An arginine juts from a helix of the target, an ABM domain-containing protein from the Terrabacteria group, putting a positive charge right beside a patch of hydrophobic side chains. A 92-residue minibinder was modelled against this site. Whether each change helped or hurt binding was predicted by computer, as were the structures, and none of it was checked by experiment.

Target sequence: MSVVKINAITVPEGKGADLEARFVGRDHDVEQQPGFESFQLLRPTAGGSRYFVVSTWVDEDAYQAWRTGQAGARHGGGNPVATGAELLEFETVTL

Starting binder: SFRREVERIAEEYIREFGIEDPEQRRLAYLAAVRAVRSGDDDAFLDFIVFYSMGMNYEGARKSYLRAGMSSEKIDRLYSQAESLAREIEENQ

Predicted starting complex, target first:
């Protein structure tokens, strides 16, 4: 079952376009990882002010195989003390 | 001083994002070193990309290369960042 990982990021006012450009210029190796499905950067337009960095993976094992080779191997759930970022984790539901 | 300014900036990123991982701390220092050396107020945005993508040093390095930074400059920035991050960790 596909899983979705969202980093909800607080971005300083007026810096959205510069952030978007840096995401465009980033290293794209993640898109070649086994089990990677998609990546999206969502710009807030209404209802909230945070950017969402969204990745979708074929399953949790695929995500963890990639994630443990990256910086910040972490435990599930959000970090309630952090104010700049929040990791949200989902399973997709077939409708 | 350079060292103190880097520490102030990097530790602000670390606190704001709740960073505990040693490699992510080093990447926060990498972004901070670049900010102080270049006067680029937007170095925080570098860190946001590194953090949100779970980048390790190799990913961050490739990103800087794509932005046109020389390999030699990147290695120098990382060496400074690693040294400063290690020094601060030893004091904790």
């Amino acid at each position: 079952m596909s899983v979705v990982k969202i980093n909800a990021i607080t971005v300083p006012e007026g810096k959205g376009a510069d952030l978007e450009a840096r995401f465009v210029g980033r290293d794209h190796d993640v898109e070649q990882q086994p089990g990677f499905e998609s990546f999206q950067l969502l710009r807030p337009t209404a209802g909230g002010s945070r950017y969402f960095v969204v990745s979708t993976w074929v399953d949790e094992d695929a995500y963890q195989a990639w994630r443990t080779g990256q910086a910040g191997a972490r435990h599930g759930g959000g970090n309630p003390v952090a104010t700049g970022a929040e990791l949200l984790e989902f399973e997709t539901v077939t409708l | 001083s350079f060292r103190r300014e880097v520490e102030r900036i990097a530790e602000e990123y670390i606190r704001e994002f709740g960073i505990e991982d040693p490699e992510q701390r080093r990447l926060a220092y990498l972004a901070a070193v670049r900010a102080v050396r270049s006067g680029d107020d937007d170095a925080f945005l570098d860190f946001i990309v590194f953090y949100s993508m779970g980048m390790n040093y190799e990913g961050a390095r490739k990103s800087y290369l794509r932005a046109g930074m020389s390999s030699e400059k990147i290695d120098r920035l990382y060496s400074q960042a690693e040294s400063l991050a290690r020094e601060i960790e030893e004091n904790q």

That arginine was the target's R22. The binder's third helix lay across it, with D46 forming a salt bridge and L45 and V49 resting against it. Farther along, the binder's S52 and M53 reached the target's strands, while helices 1, 2 and 4 met the surrounding surface. This design was the first baseline.

The first variant carried R34L, in binder helix 2, where the original arginine sat close to the target's R22. It ranked better. The leucine made no lasting contact with the target, so the likely benefit was the removal of repulsion between positive charges. Elsewhere, the binder's M53 picked up the target's V30, and hydrogen bonds to the target's A71 and G72 disappeared. R34L joined the baseline.

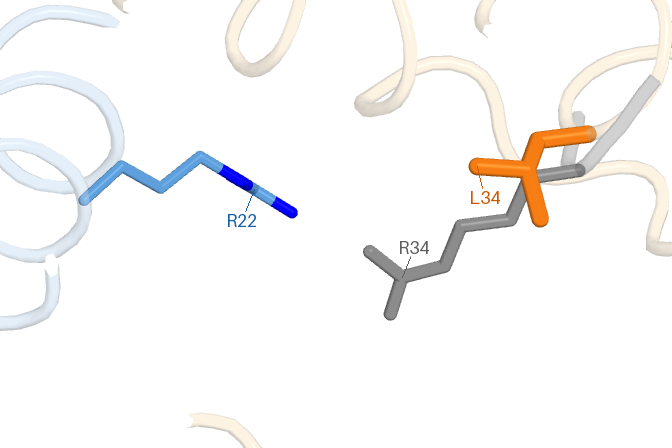
R34L beside target R22, with the old side chain in gray, the new one in orange and the target in blue. The close-ups each come from a single predicted structure, whose polar contacts are dashed; the text goes by what most predictions agree on, which may be fewer bonds.

M53Y changed a helix 3 methionine that nestled among the target's F23, R26, V30 and F39. The modelled interaction got weaker. Tyrosine kept most of those partners and exchanged R26 for a hydrogen bond with H28, but its binder neighbour S52 came away from the target's N7 and I9. The rigid ring may have fitted only by shifting the end of the helix. Methionine stayed.

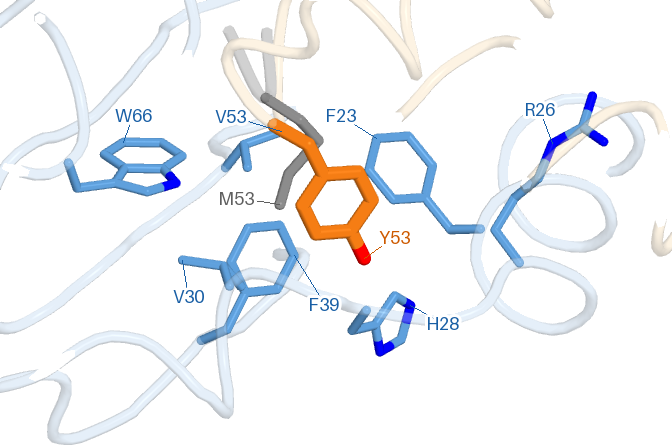
M53Y among target F23, R26, H28, V30 and F39.

D46E lengthened the helix 3 aspartate that paired with the target's R22. This variant ranked far worse. Glutamate still formed the salt bridge, yet the binder's S52, M53 and K62 lost their packing against the target's I9, V30 and D27, respectively. Keeping the charges together with a longer side chain probably displaced the surrounding interface.

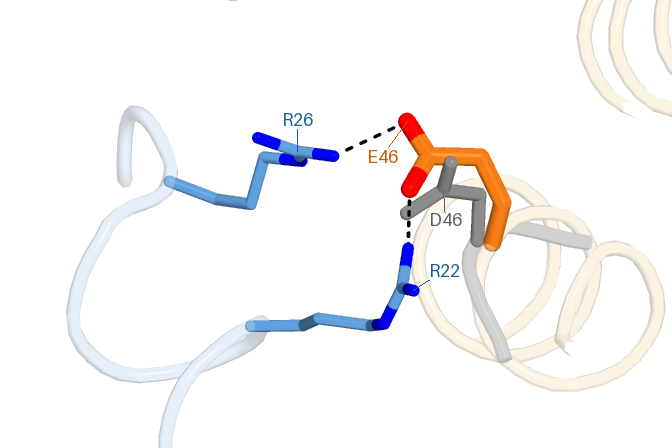
D46E with target R22 and R26.

Next came E20Y, in the loop after binder helix 1, where the glutamate had no consistent partner on the target. The ranking hardly moved. Tyrosine lay against the target's N79 and hydrogen bonded to it, while the binder's M53 lost V30. A contact between loops may be too exposed or mobile to add much, and the mutation was not kept.

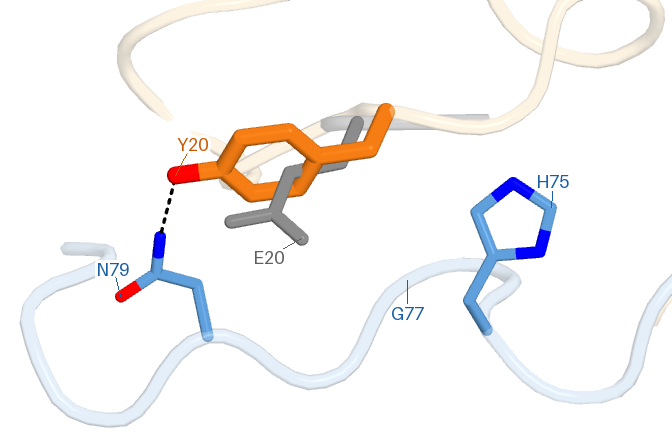
E20Y near target H75, G77 and N79.

G54L + G59H replaced two binder glycines. G54, in the loop after helix 3, grazed the target's W66, Q70 and H75, and G59, in helix 4, brushed D27. The pair ranked far worse than the baseline. No reliable bound arrangement emerged, so there were no new contacts to interpret. Added bulk could have crowded the interface or strained the binder's backbone, but neither mutation could be blamed individually.

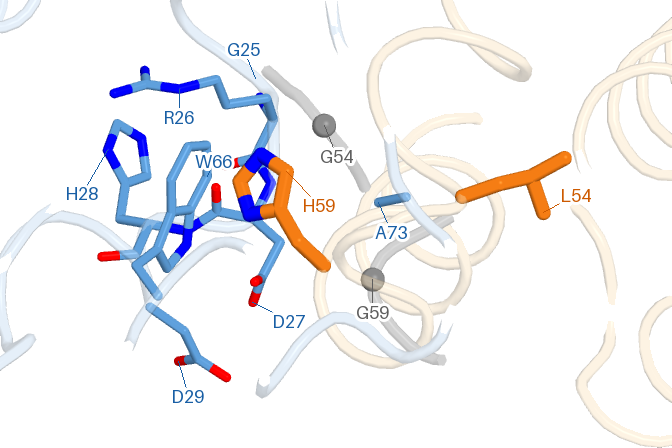
G54L + G59H laid onto the baseline's pose, near target D27, H28, W66 and A73.

In helix 4, R66K swapped out an arginine that hydrogen bonded to the backbone of the target's G25 and R26. The modelled interaction stayed about as strong. Lysine retained the bond to R26, suggesting that either long, positive side chain could serve this stretch of backbone. The baseline kept arginine.

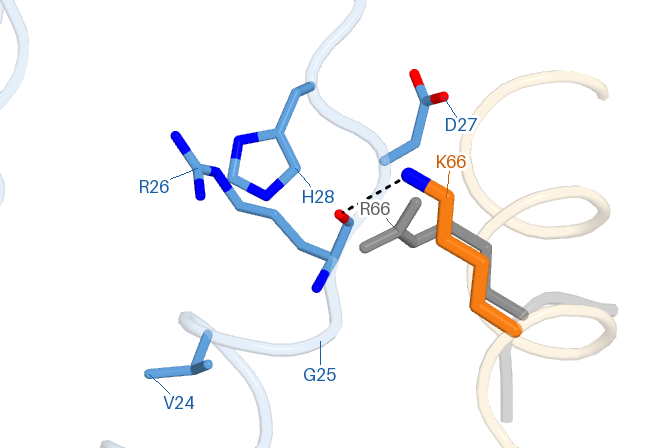
R66K alongside target G25, R26 and D27.

G54N + S63Y altered the loop glycine that skimmed the target's W66, Q70 and H75, along with a helix 4 serine that hydrogen bonded to the backbone of the target's D27. The modelled interaction got stronger. N54 settled against the target's W66 and R67 and hydrogen bonded to their backbone, whereas Y63 only just reached R22. The binder's I48 and S52 gained contact with the target's F23, although V49 left R26 and S52 left N7.

Asparagine's compact amide suits exposed backbone, which makes it a plausible source of the gain, but neither mutation was tried alone. Both were carried forward, making the baseline R34L + G54N + S63Y.

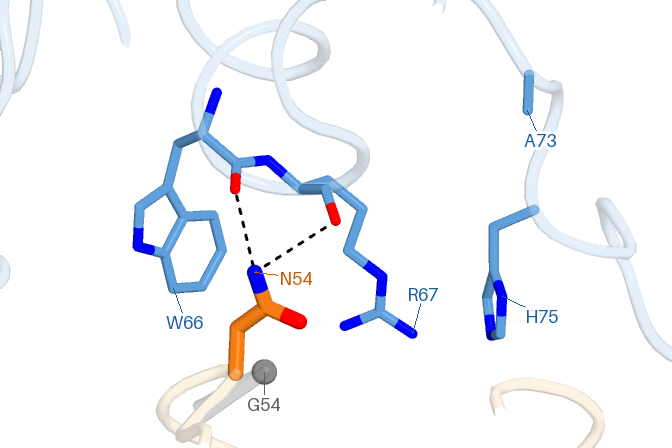
G54N with target W66, R67, A73 and H75.

E20T revisited the binder's loop glutamate, now in glancing contact with the target's H75 and G76. It ranked level with the baseline and was left out. Threonine found no regular partner, consistent with a position that contributed little.

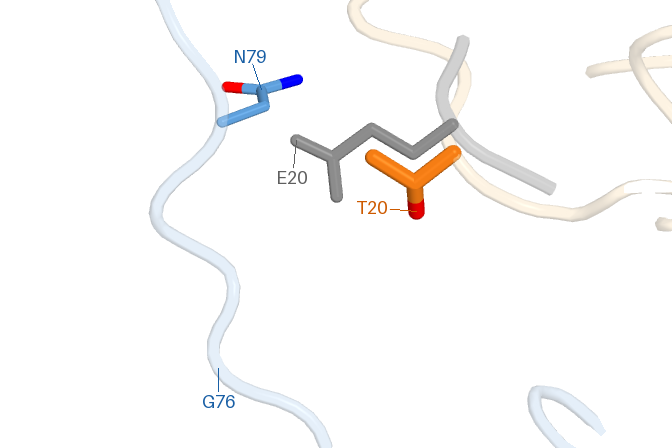
E20T near target G76 and N79.

Y51R put a charge in place of the helix 3 tyrosine that covered the target's I9 and A85. The result ranked worse. Arginine managed only a light touch on the target's P80, and the binder's F17 and I48 lost contact with G84 and F23, respectively. The nonpolar strand surface probably suited a broad aromatic ring better than a flexible, charged chain.

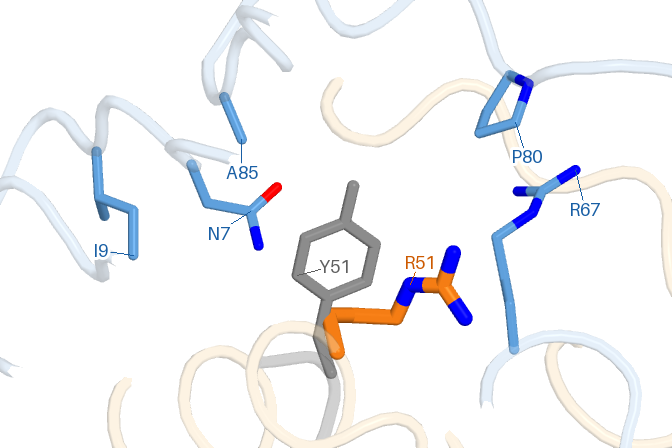
Y51R with target I9, R67, P80 and A85.

One position along, S52F enlarged a serine tucked against the target's F23 and V53. Here the modelled interaction became much weaker. Phenylalanine lay instead on the target's N7, I9 and A85, while the binder's Y51 lost A85 and F17 lost G84. New hydrogen bonds appeared elsewhere but evidently did not compensate. The ring seemed too large for the serine's niche and may have intruded on its neighbours.

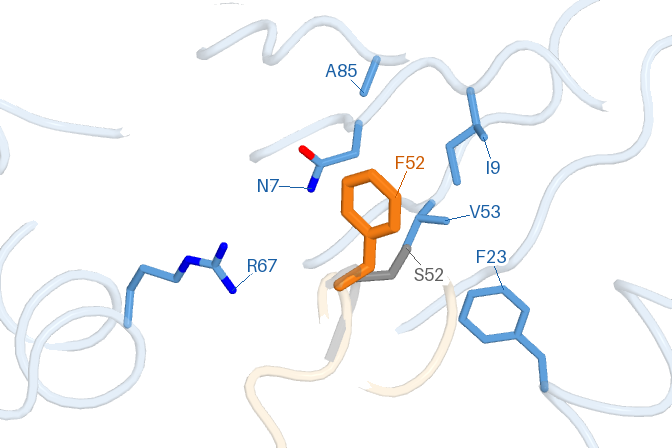
S52F among target N7, I9, F23, V53 and A85.

E16A + S52T changed the same serine, with its contacts to F23 and V53, and a helix 1 glutamate whose backbone hydrogen bonded to that of the target's T83 and G84. The ranking was essentially unchanged, so the baseline stood. A16 bonded to the backbone of the target's A85 instead, and T52 touched N7, I9 and V53. Threonine's extra methyl group was apparently small enough to fit, even though the binder's Y51 again lost A85.

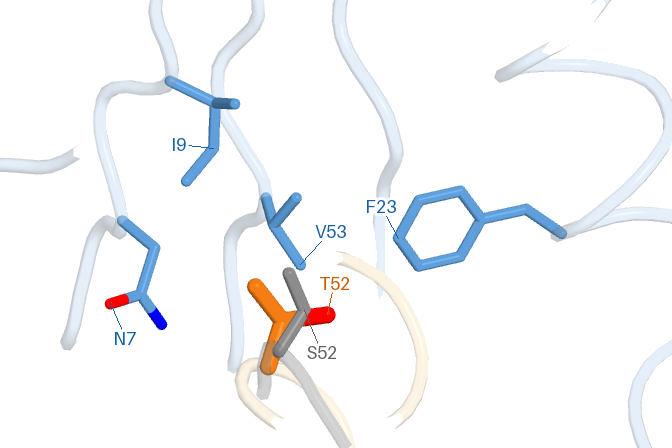
S52T, from E16A + S52T, with target N7, I9, F23 and V53.

E16A + L27I combined the mutation at that backbone-bonded glutamate with one at a helix 2 leucine that had no stable target contact. This pair also ranked about the same and was set aside. A16 preserved the bonds to the target's T83 and G84, and I27 stayed off the interface. Because those bonds ran through the main chain, the glutamate side chain was probably dispensable.

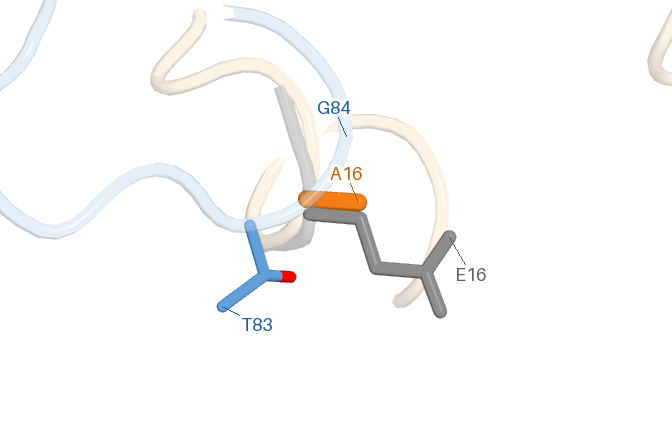
E16A beside target T83 and G84.

E20T + S52T put threonine at both the loop position skirting the target's H75 and G76 and the helix 3 position facing F23 and V53. Predicted binding held steady, and neither mutation was adopted. T20 made no persistent contact, T52 again met the target's N7, I9 and V53, and the backbone of the binder's Y51 gained a hydrogen bond to the target's R67. The rearrangement looked like an even trade.

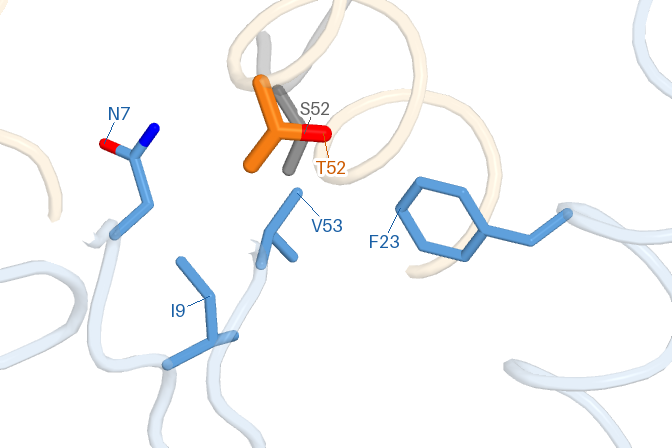
S52T, from E20T + S52T, with target N7, I9, F23 and V53.

S52T was then tried alone, again replacing the serine beside the target's F23 and V53. It ranked on a par with the baseline, which kept serine. Threonine made the same contacts as in the paired variants, and the binder's Y51 slipped off A85. The earlier ties therefore probably reflected real tolerance of threonine in the model, rather than a gain cancelled by the accompanying mutation.

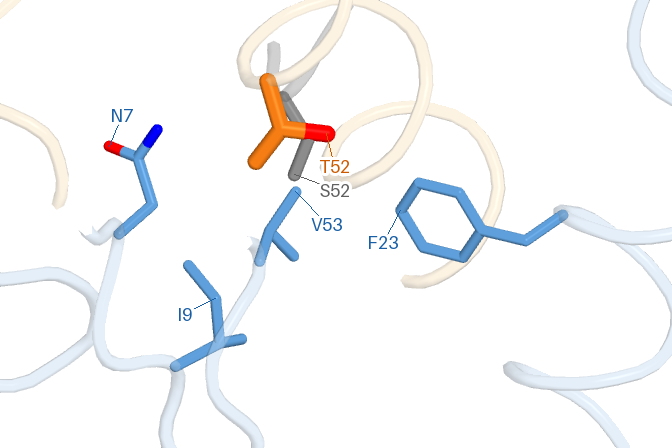
S52T alone, with target N7, I9, F23 and V53.

E16D shortened the helix 1 glutamate whose main chain paired with the target's T83 and G84. There was no appreciable change in rank, and glutamate remained. Aspartate held the backbone bond to G84 and made a side-chain hydrogen bond with T83. As with alanine, the placement of the backbone seemed to matter more than the side chain.

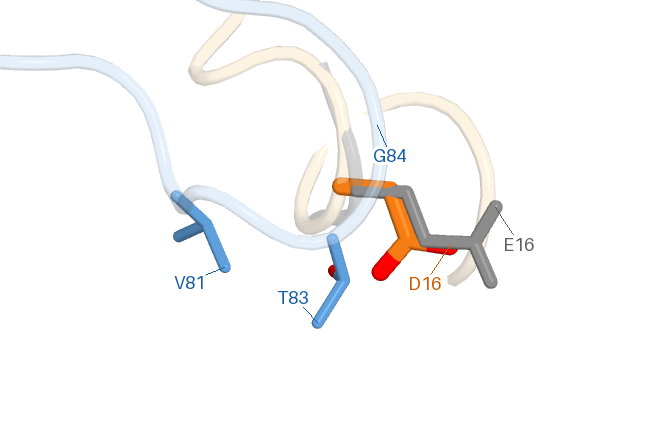
E16D near target V81, T83 and G84.

F44Y added a hydroxyl to the helix 3 phenylalanine that leaned on the target's P12. The modelled interaction was about as strong as before, and the baseline was unchanged. Tyrosine rested on the same proline. Aromatic faces pack well against proline rings, and the hydroxyl presumably neither helped nor interfered.

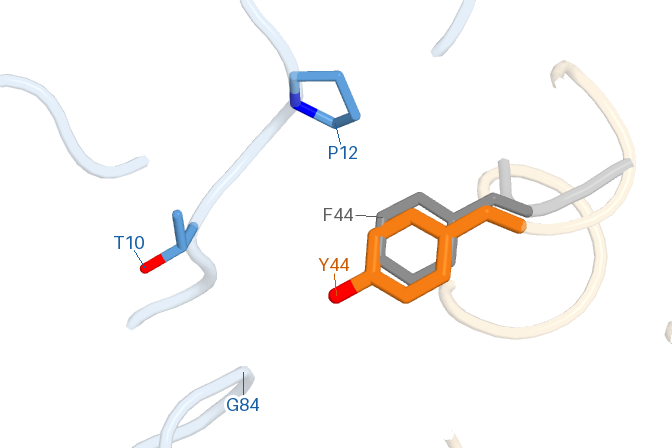
F44Y with target T10, P12 and G84.

F17W + M53Q changed a helix 1 phenylalanine lying on the target's I9, G84 and A85, together with the methionine among F23, R26, V30 and F39. The combination ranked worse. Tryptophan kept the same partners, but the binder's E16 lost its backbone bonds and Y51 lost A85. Glutamine hydrogen bonded to the target's R26 and gave up V30. The larger ring may have pried the backbones apart, or the polar amide may have suited the hydrophobic pocket poorly; the pair did not separate these possibilities.

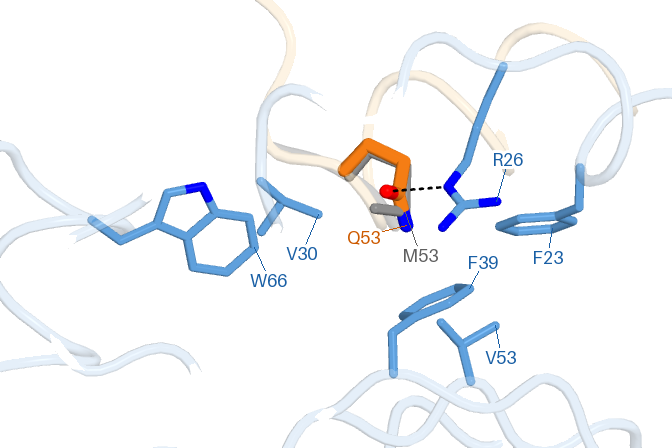
M53Q among target F23, R26, V30 and F39.

Y63R replaced the helix 4 tyrosine at the fringe of the target's R22. The modelled interaction got weaker. The new arginine brought its positive charge close to R22, and the binder's I48 lost contact with F23. Repulsion was the likely cause, mirroring what happened when R34L removed a positive charge from the same neighbourhood.

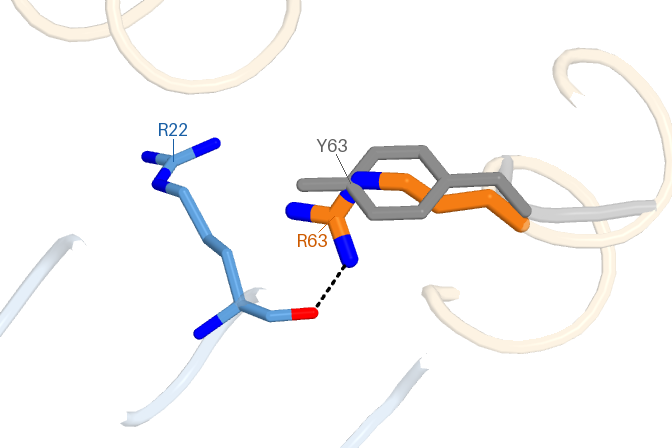
Y63R beside target R22.

The best design overall was R34L + G54N + S63Y, which ranked far better than the starting binder and had a confidently predicted interface.

Final binder: SFRREVERIAEEYIREFGIEDPEQRRLAYLAAVLAVRSGDDDAFLDFIVFYSMNMNYEGARKYYLRAGMSSEKIDRLYSQAESLAREIEENQ

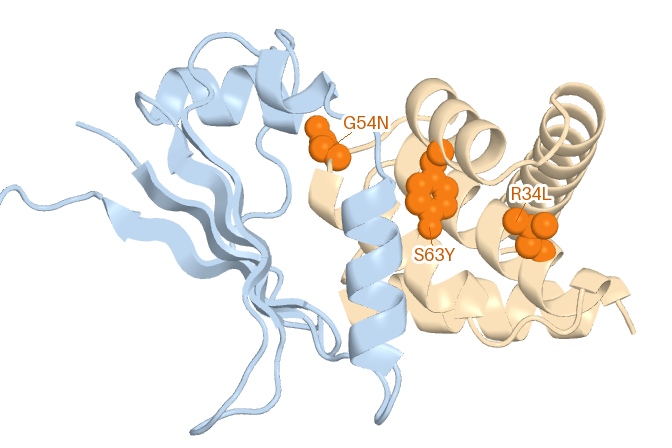
The final complex, with the target in pale blue, the binder in pale orange and the side chains of R34L, G54N and S63Y as orange spheres.

The predictions favored a binder that laid the hydrophobic face of helix 3 across the target's I9, L19 and F23, using L45, I48 and V49. Around that core, they favored an aromatic ring at binder position 44 against P12, tyrosine at 51 over I9 and A85, a small serine or threonine at 52, and flexible methionine at 53 beside F23, V30 and F39. Near the target's R22, the preferred arrangement was a short aspartate at binder position 46 and uncharged residues at 34 and 63.

At the edges, the best model used the binder's F17 and the backbone of position 16 to hold the target's T83 to A85 stretch, with salt bridges from D42 to the target's K15 and from K62 to its D29. Asparagine at 54, favored together with tyrosine at 63, engaged the backbone of the target's W66 and R67. Binder positions 16, 20 and 66 tolerated the alternatives tried. The predictions argued against extra positive charge near R22, a longer acid at 46, arginine at 51, and bulky rings at 52 or 53.